Substitutions in a minibinder against a Bradyrhizobium SRPBCC family protein

Target sequence: MSKLEFVYVTYIETTPEKLWQALTDGDFTERYWFGHRIASDWNVGSLYRFTKGGAPHSEGEVLVSDPPKQLVYTFDGCTEESRRESTSRVTFDIEPSGKSVKLTVTHDDLDEGGVTYCDISGGWPIVLSGLKSLLENGRVLSVDLPQKAKETVDA

Starting binder: SRREELRRMIEAIIEAHPDDPDLQDAAFEIFDFLEAGDSDRFRKALRHALLAYPGNQRLKDLYEAFREQ

Backbone model:
Amino acid sequence: MSKLEFVYVTYIETTPEKLWQALTDGDFTERYWFGHRIASDWNVGSLYRFTKGGAPHSEGEVLVSDPPKQLVYTFDGCTEESRRESTSRVTFDIEPSGKSVKLTVTHDDLDEGGVTYCDISGGWPIVLSGLKSLLENGRVLSVDLPQKAKETVDA
Amino acid sequence: SRREELRRMIEAIIEAHPDDPDLQDAAFEIFDFLEAGDSDRFRKALRHALLAYPGNQRLKDLYEAFREQ
């Protein structure tokens, strides 16, 4: 079966350790990740879950946890539509680059024509731009979220 | 067979929790995916249930038994 890949690369004026914390600590993710808090013990084989107001949004299993260099986990959406999709994979590669850090986010094993690909193609740019702003300036971005954030974009 | 072992483990979860309808529903969903041979959705449903019931030893054992496949 054909699988899709999404890749986003950004440079952030921060340390690898601070970036790792922002990716793995729910106090951080709540600020830049649409109000969702991530939780895990971050050991390989452990589970993680994003929640907002006690409701699950996405979840998976930790495949690689090599702080502050690489985090890999599986991705399962928690909506009825996304539960029917194959599990996808998220990779965070963190590389020092002078006084900055190069962050490469790869989301692969995505079903062609599934709701997850459409959701994350719009979502990753917003999340990662907010992450960069938070780490560099102490505040998230002010962006207009799509009014149909709960609806799947058929594309 | 490993599939038969997994079936018995799911049945044990169902039998052990007669008064928890949400866990019953989760266990039946996991069972349905196992019977369909849908390993991906089985694993997803099992992760979902274990995250909802993180202290449930039977779910932990089931997840570990599946991972050893």

All structures and effects on binding described here are inferred by computation, not observed in experiments.

1. Q: What do H48F in the binder's helix 3 and R67E in helix 4 do? A: The mutant ranks worse, and cannot be placed reliably on the target. His48 hydrogen-bonds to target Glu59, which a phenylalanine side chain cannot do. Arg67 forms a salt bridge with target Glu61, which glutamate would probably repel. Either change could be responsible.

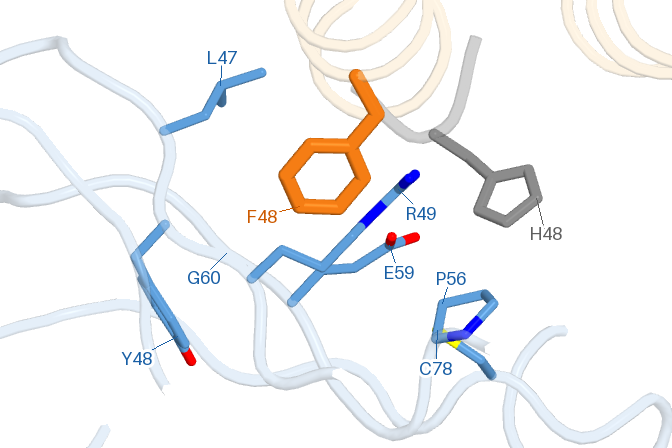
H48F near target Arg49 and Glu59, with the old side chain gray, the new one orange and target residues blue. Each close-up shows one of several predicted models, with close polar atoms joined by dashes; the description keeps to bonds found in a majority of the models.

2. Q: How does the starting binder fare with L51I and A52Q in helix 3? A: It comes out behind in the prediction, with its position uncertain. Leu51 rests against target Leu47, Arg49 and Glu59, while Ala52 only grazes target Arg49. Isoleucine branches closer to the backbone and may fit less well, though the larger glutamine could also interfere.

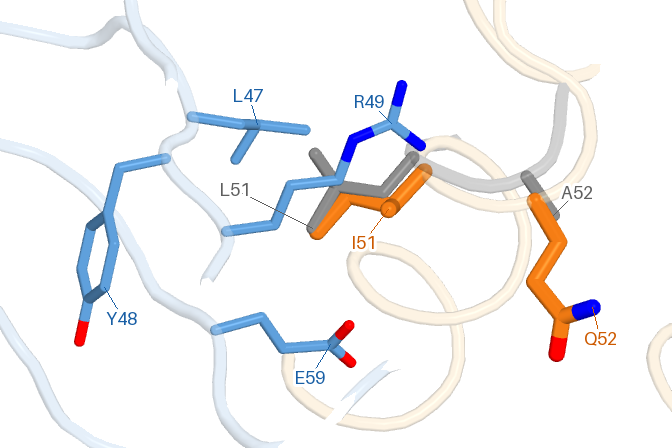
L51I and A52Q beside target Leu47, Arg49 and Glu59.

3. Q: What follows from R41S in helix 3 with Y63E in helix 4? A: The pair is expected to reduce affinity, and no dependable complex emerges. Arg41 hydrogen-bonds to the backbone of target Arg84, probably beyond serine's reach. Tyr63 lies against target Leu47 and hydrogen-bonds to target Glu61, so glutamate would trade an aromatic ring for a charge facing another acid.

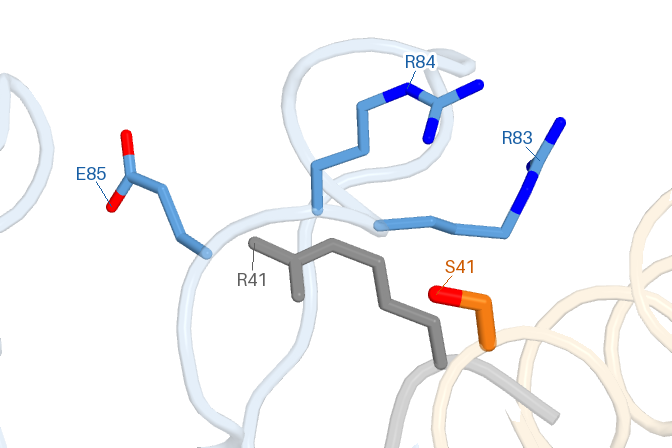
R41S near target Arg83, Arg84 and Glu85.

4. Q: What about L51W with A52E? A: This mutant is inferior by the score and has no clear binding mode. Glutamate could in principle pair with target Arg49, but tryptophan may be too bulky for the space Leu51 fills against the target's strands. Their effects cannot be separated.

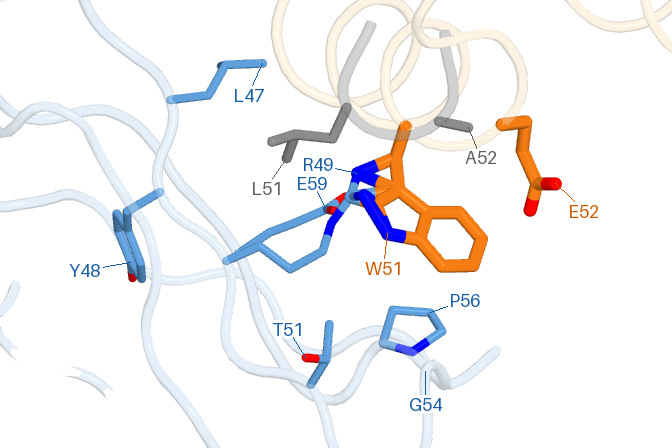
L51W and A52E near target Leu47, Arg49 and Glu59.

5. Q: How do E29L in helix 2 and R41D compare with the start? A: They rank about the same and are not kept. Leu29 gives up the salt bridge to target Arg83, and Asp41 loses the hold on target Arg84, only brushing target Thr87. Compensation may explain the tie: binder Asp32 and Phe33 now engage target Arg83, and binder Lys44 gains a salt bridge to target Asp76.

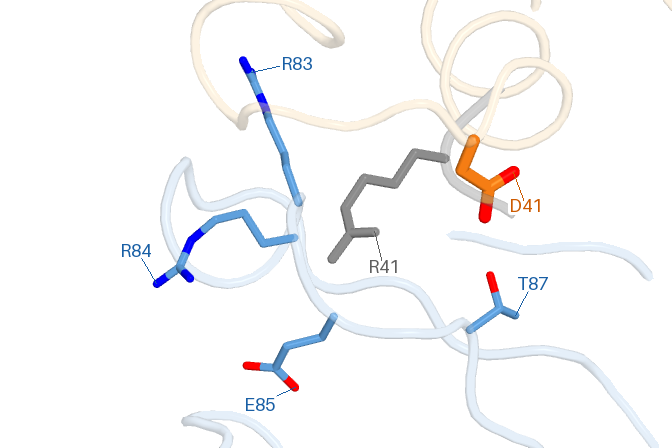
R41D near target Arg83, Arg84 and Thr87.

6. Q: What happens when the neighbors in helix 3 become L50I and L51W? A: Predicted affinity falls, and the docking is unreliable. Both original leucines touch target Leu47, forming a small hydrophobic patch. A second setback involving Trp51 suggests crowding, although neither mutant tests it alone.

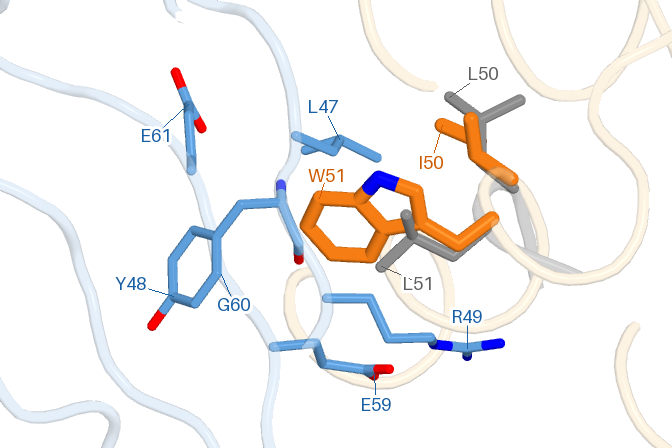
L50I and L51W, overlaid on the earlier design's pose, near target Leu47, Arg49 and Glu59.

7. Q: What is the effect of R41D with Y63K? A: The mutant ranks worse, without a trustworthy placement. Lysine might pair with target Glu61, but it lacks the ring that Tyr63 sets against target Leu47. Since Asp41 is tolerated in mutant 5, Lys63 is the likelier cause, though that tolerance may depend on E29L.

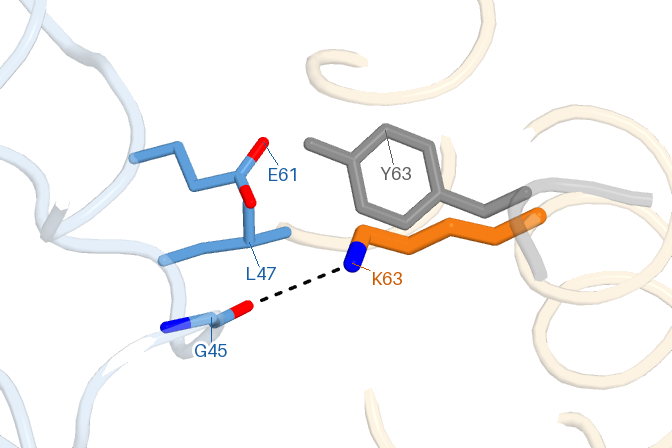
Y63K near target Gly45, Leu47 and Glu61.

8. Q: How does helix 3 respond to K44E and H48E? A: The design falls behind in the prediction, and its orientation is unresolved. Lys44 lies against target Asp76 and hydrogen-bonds to the backbone of target Ser82, Arg83 and Glu85. Glutamate cannot donate those bonds, and the new acids would probably be repelled by target Asp76 and Glu59.

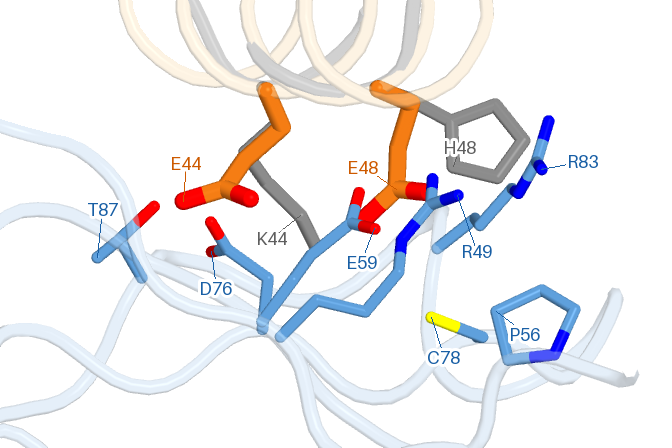
K44E and H48E, overlaid on the earlier design's pose, near target Glu59, Asp76 and Arg83.

9. Q: Where does D40N in helix 3, combined with Y63E, rank? A: Below the starting binder, with no convincing arrangement on the target. Asp40 only skims target Ser86 and Thr87, so its amide counterpart looks like a mild change. Glu63, shared with mutant 3, is more suspect because it would sit near target Glu61.

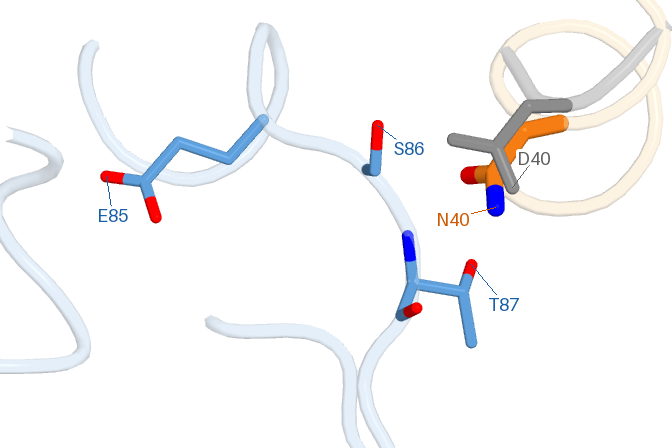
D40N, overlaid on the earlier design's pose, near target Glu85, Ser86 and Thr87.

10. Q: What do A52D and Y63W bring? A: They are expected to enhance affinity greatly, and this becomes the best design so far. Asp52 turns a glancing contact with target Arg49 into a salt bridge. Trp63 leans on target Glu61, giving up tyrosine's hydrogen bond and its contact with target Leu47. Binder Lys44 also gains a salt bridge to target Asp76. The new charge pair at Asp52 is a plausible source of the gain, but is not tested alone.

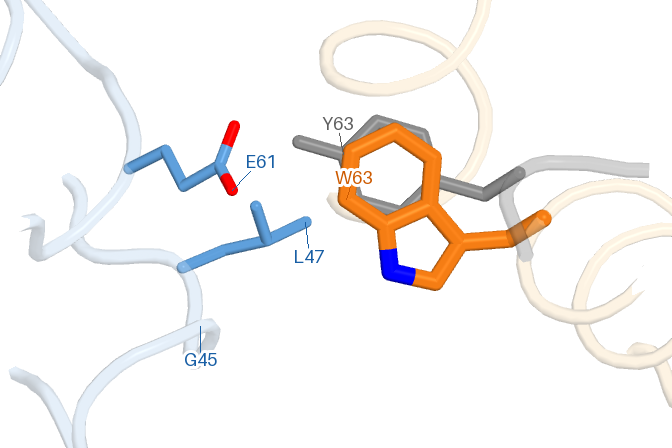
Y63W beside target Gly45, Leu47 and Glu61.

11. Q: Building on mutant 10, what do D25R in helix 2 and the reversal W63Y do? A: The result is inferior by the score. Tyr63 regains its contacts with target Leu47 and Glu61, but binder Arg43 and Arg47 lose their salt bridges to that glutamate. Position 25 has no steady contact with the target before or after, so any effect it has is presumably indirect.

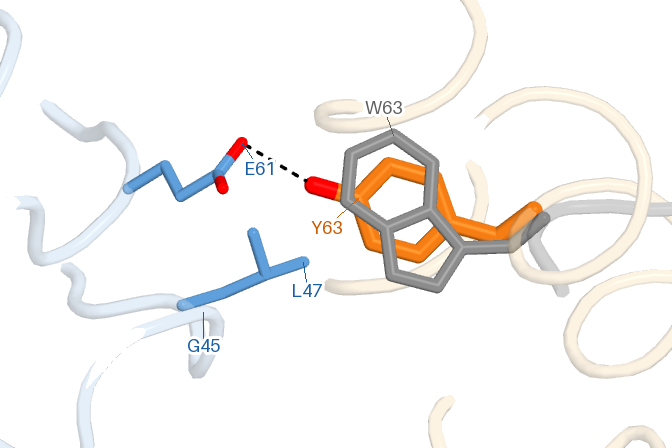
W63Y beside target Gly45, Leu47 and Glu61.

12. Q: How does mutant 10 fare with R41Y and K44D? A: It ranks far worse, and the model cannot settle on a complex. Arg41's hydrogen bond to the backbone of target Arg84 is at risk. Probably more seriously, aspartate replaces the lysine that pairs with target Asp76 and bonds to the nearby target backbone, putting like charges together.

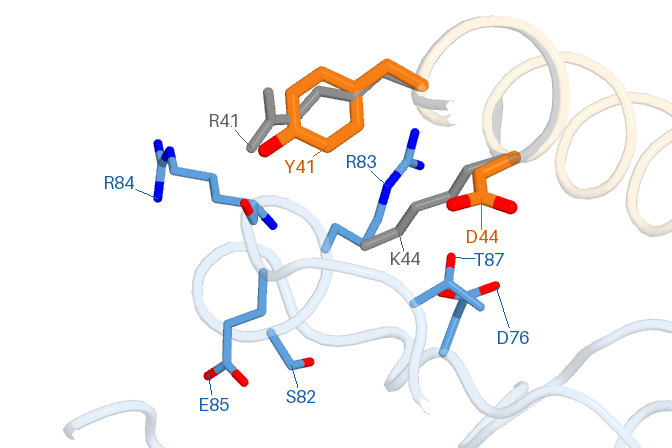
K44D and R41Y, overlaid on the earlier design's pose, near target Asp76, Arg83 and Arg84.

13. Q: What comes of R47H and L50W in helix 3? A: A large drop in predicted affinity. Binder Arg47 forms salt bridges with target Glu61 and Asp76 and hydrogen-bonds to target Thr87. The shorter, mostly neutral histidine keeps only the contact with target Leu47. Trp50 touches that same leucine, as Leu50 does, so the lost polar network is the likelier explanation.

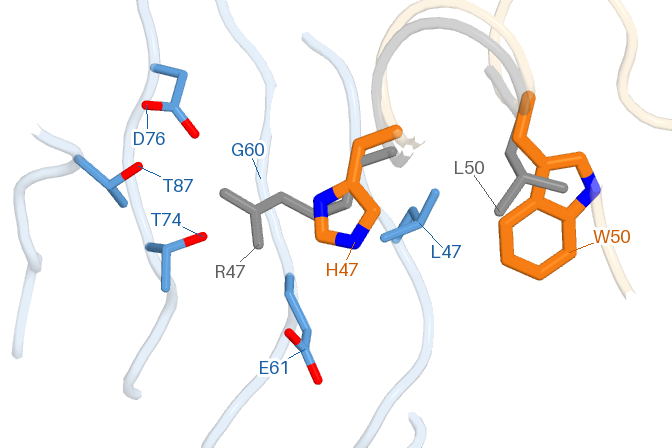
R47H and L50W near target Leu47, Glu61, Asp76 and Thr87.

14. Q: How do R43W and L50I, both in helix 3, compare with mutant 10? A: They come out behind in the prediction. Ile50 preserves the contact with target Leu47, but Trp43 finds no lasting partner in place of Arg43's salt bridge to target Glu61. Binder Lys44 and Arg47 also lose salt bridges, to target Asp76 and Glu61 respectively, so the cost may be spread across the interface.

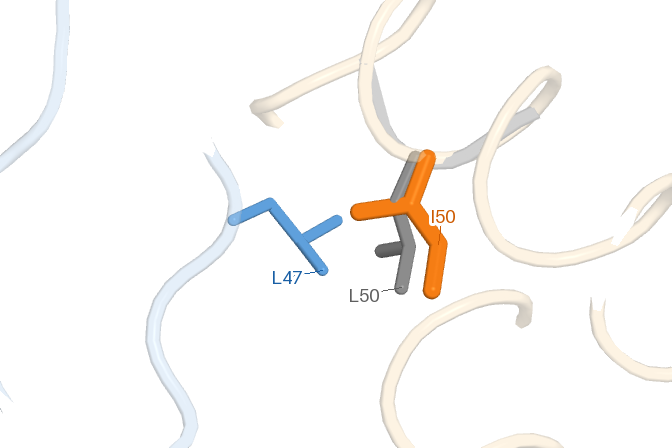
L50I beside target Leu47.

15. Q: What is the outcome of R47Y with R67Y? A: The mutant ranks worse. Tyr47 lies across target Leu47, Glu59 and Gly60 and hydrogen-bonds to target Asp76, while Tyr67 adds a hydrogen bond to target Glu61. These neutral contacts apparently do not make up for Arg47's salt bridges on this acidic surface.

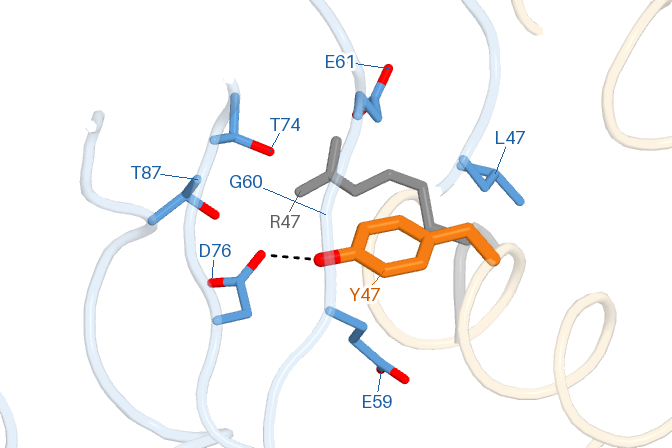
R47Y near target Leu47, Glu59, Glu61 and Asp76.

16. Q: What happens when R43G accompanies W63Y in mutant 10? A: The design is superior by the score and becomes the best design so far, retaining Asp52. Gly43 gives up the salt bridge to target Glu61, while Tyr63 again hydrogen-bonds to that residue and meets target Leu47. Binder Asp40 now rests on target Ser86 and hydrogen-bonds to target Thr87, though binder Lys44 and Arg47 each lose a salt bridge. Since W63Y also appears in the lower-ranked mutant 11, removing the long Arg43 side chain may be what lets helix 3 settle more favorably.

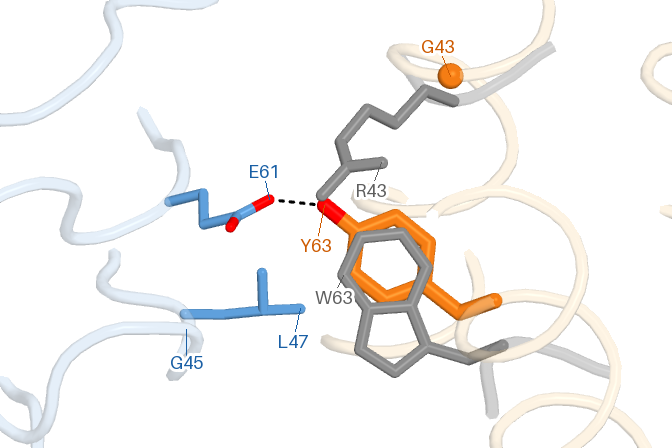
W63Y and R43G near target Gly45, Leu47 and Glu61.

17. Q: Starting from mutant 16, what do K44H and R47K do? A: They are expected to reduce affinity sharply. His44 hydrogen-bonds to target Glu59 but loses lysine's bonds to the backbone of target Ser82, Arg83 and Glu85. Lys47 keeps the salt bridge to target Asp76, yet neither it nor binder Asp40 now bonds to target Thr87. Reach and hydrogen-bond geometry seem to matter as well as charge.

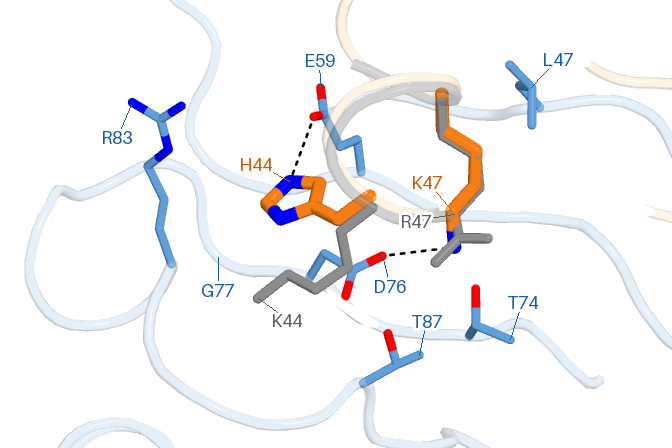
K44H and R47K near target Glu59, Asp76, Arg83 and Thr87.

18. Q: How does mutant 16 fare with E29Q and D40P? A: It slips behind in the prediction. Neutral Gln29 loses the salt bridge to target Arg83, and Pro40 loses aspartate's contacts with target Ser86 and Thr87. Mutant 5 tolerates losing Glu29, which hints that position 40 matters more here, although that mutant has compensating contacts.

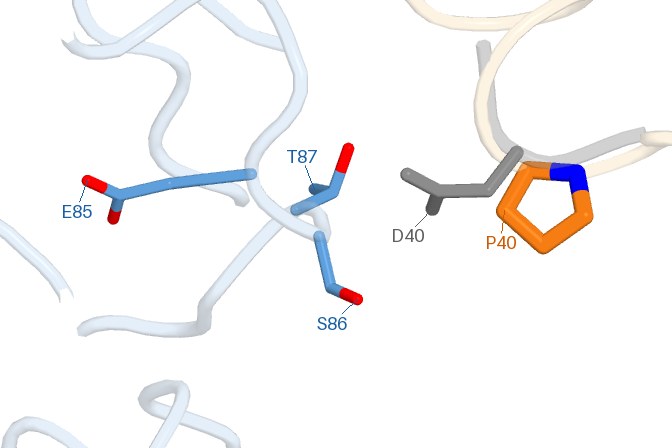
D40P near target Glu85, Ser86 and Thr87.

19. Q: What results from K44F with L51D? A: The mutant is far inferior by the score, with no credible fit to the target. Phenylalanine cannot supply Lys44's hydrogen bonds to the target backbone. Aspartate would put a charge where Leu51 nestles against target Leu47, Tyr48, Arg49 and Glu59. Both changes could contribute.

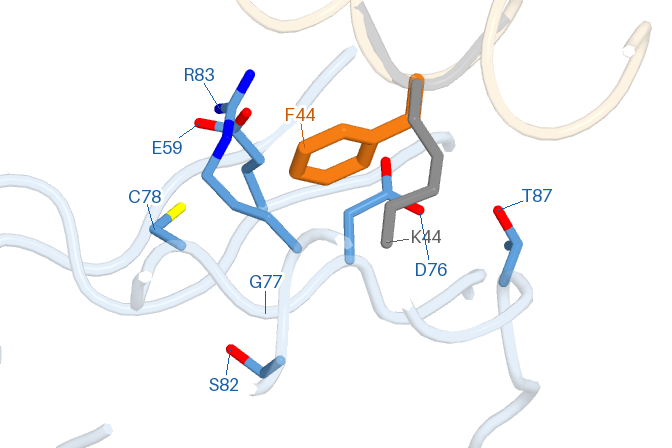
K44F, overlaid on the earlier design's pose, near target Asp76, Ser82 and Arg83.

The best design overall is mutant 16, which differs from the start only by R43G and A52D. It ranks far better than the start, and its interface is predicted with confidence.

Final binder: SRREELRRMIEAIIEAHPDDPDLQDAAFEIFDFLEAGDSDRFGKALRHALLDYPGNQRLKDLYEAFREQ

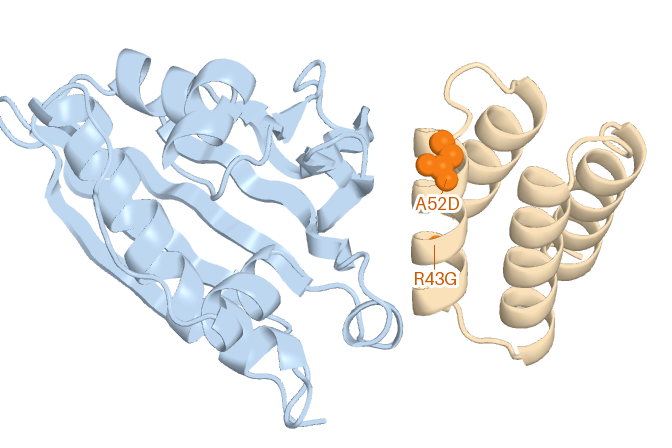
The final complex, with the target pale blue, the binder pale orange and side chains that differ from the start as orange spheres.

The predictions favor a binder whose helix 3 carries most of the interface. Lysine at 44 reaches the backbone of target Ser82, Arg83 and Glu85, and arginine at 47 links target Asp76 and Thr87. Leucines at 50 and 51 cover target Leu47, with His48 bonding to target Glu59. Aspartates at 52 and 40 suit target Arg49 and Thr87 respectively, and glycine at 43 goes with the highest-ranked fit. In helix 4, an aromatic residue at 63 faces target Glu61, supported in the final design by Arg67. Binder Glu29 and Arg41 appear more negotiable.

The predictions disfavor replacing Lys44 or Arg47, placing acids at 44, 48 or 63, and putting bulk or charge at 51. Because every mutant carries two substitutions, these preferences for single positions remain inferences.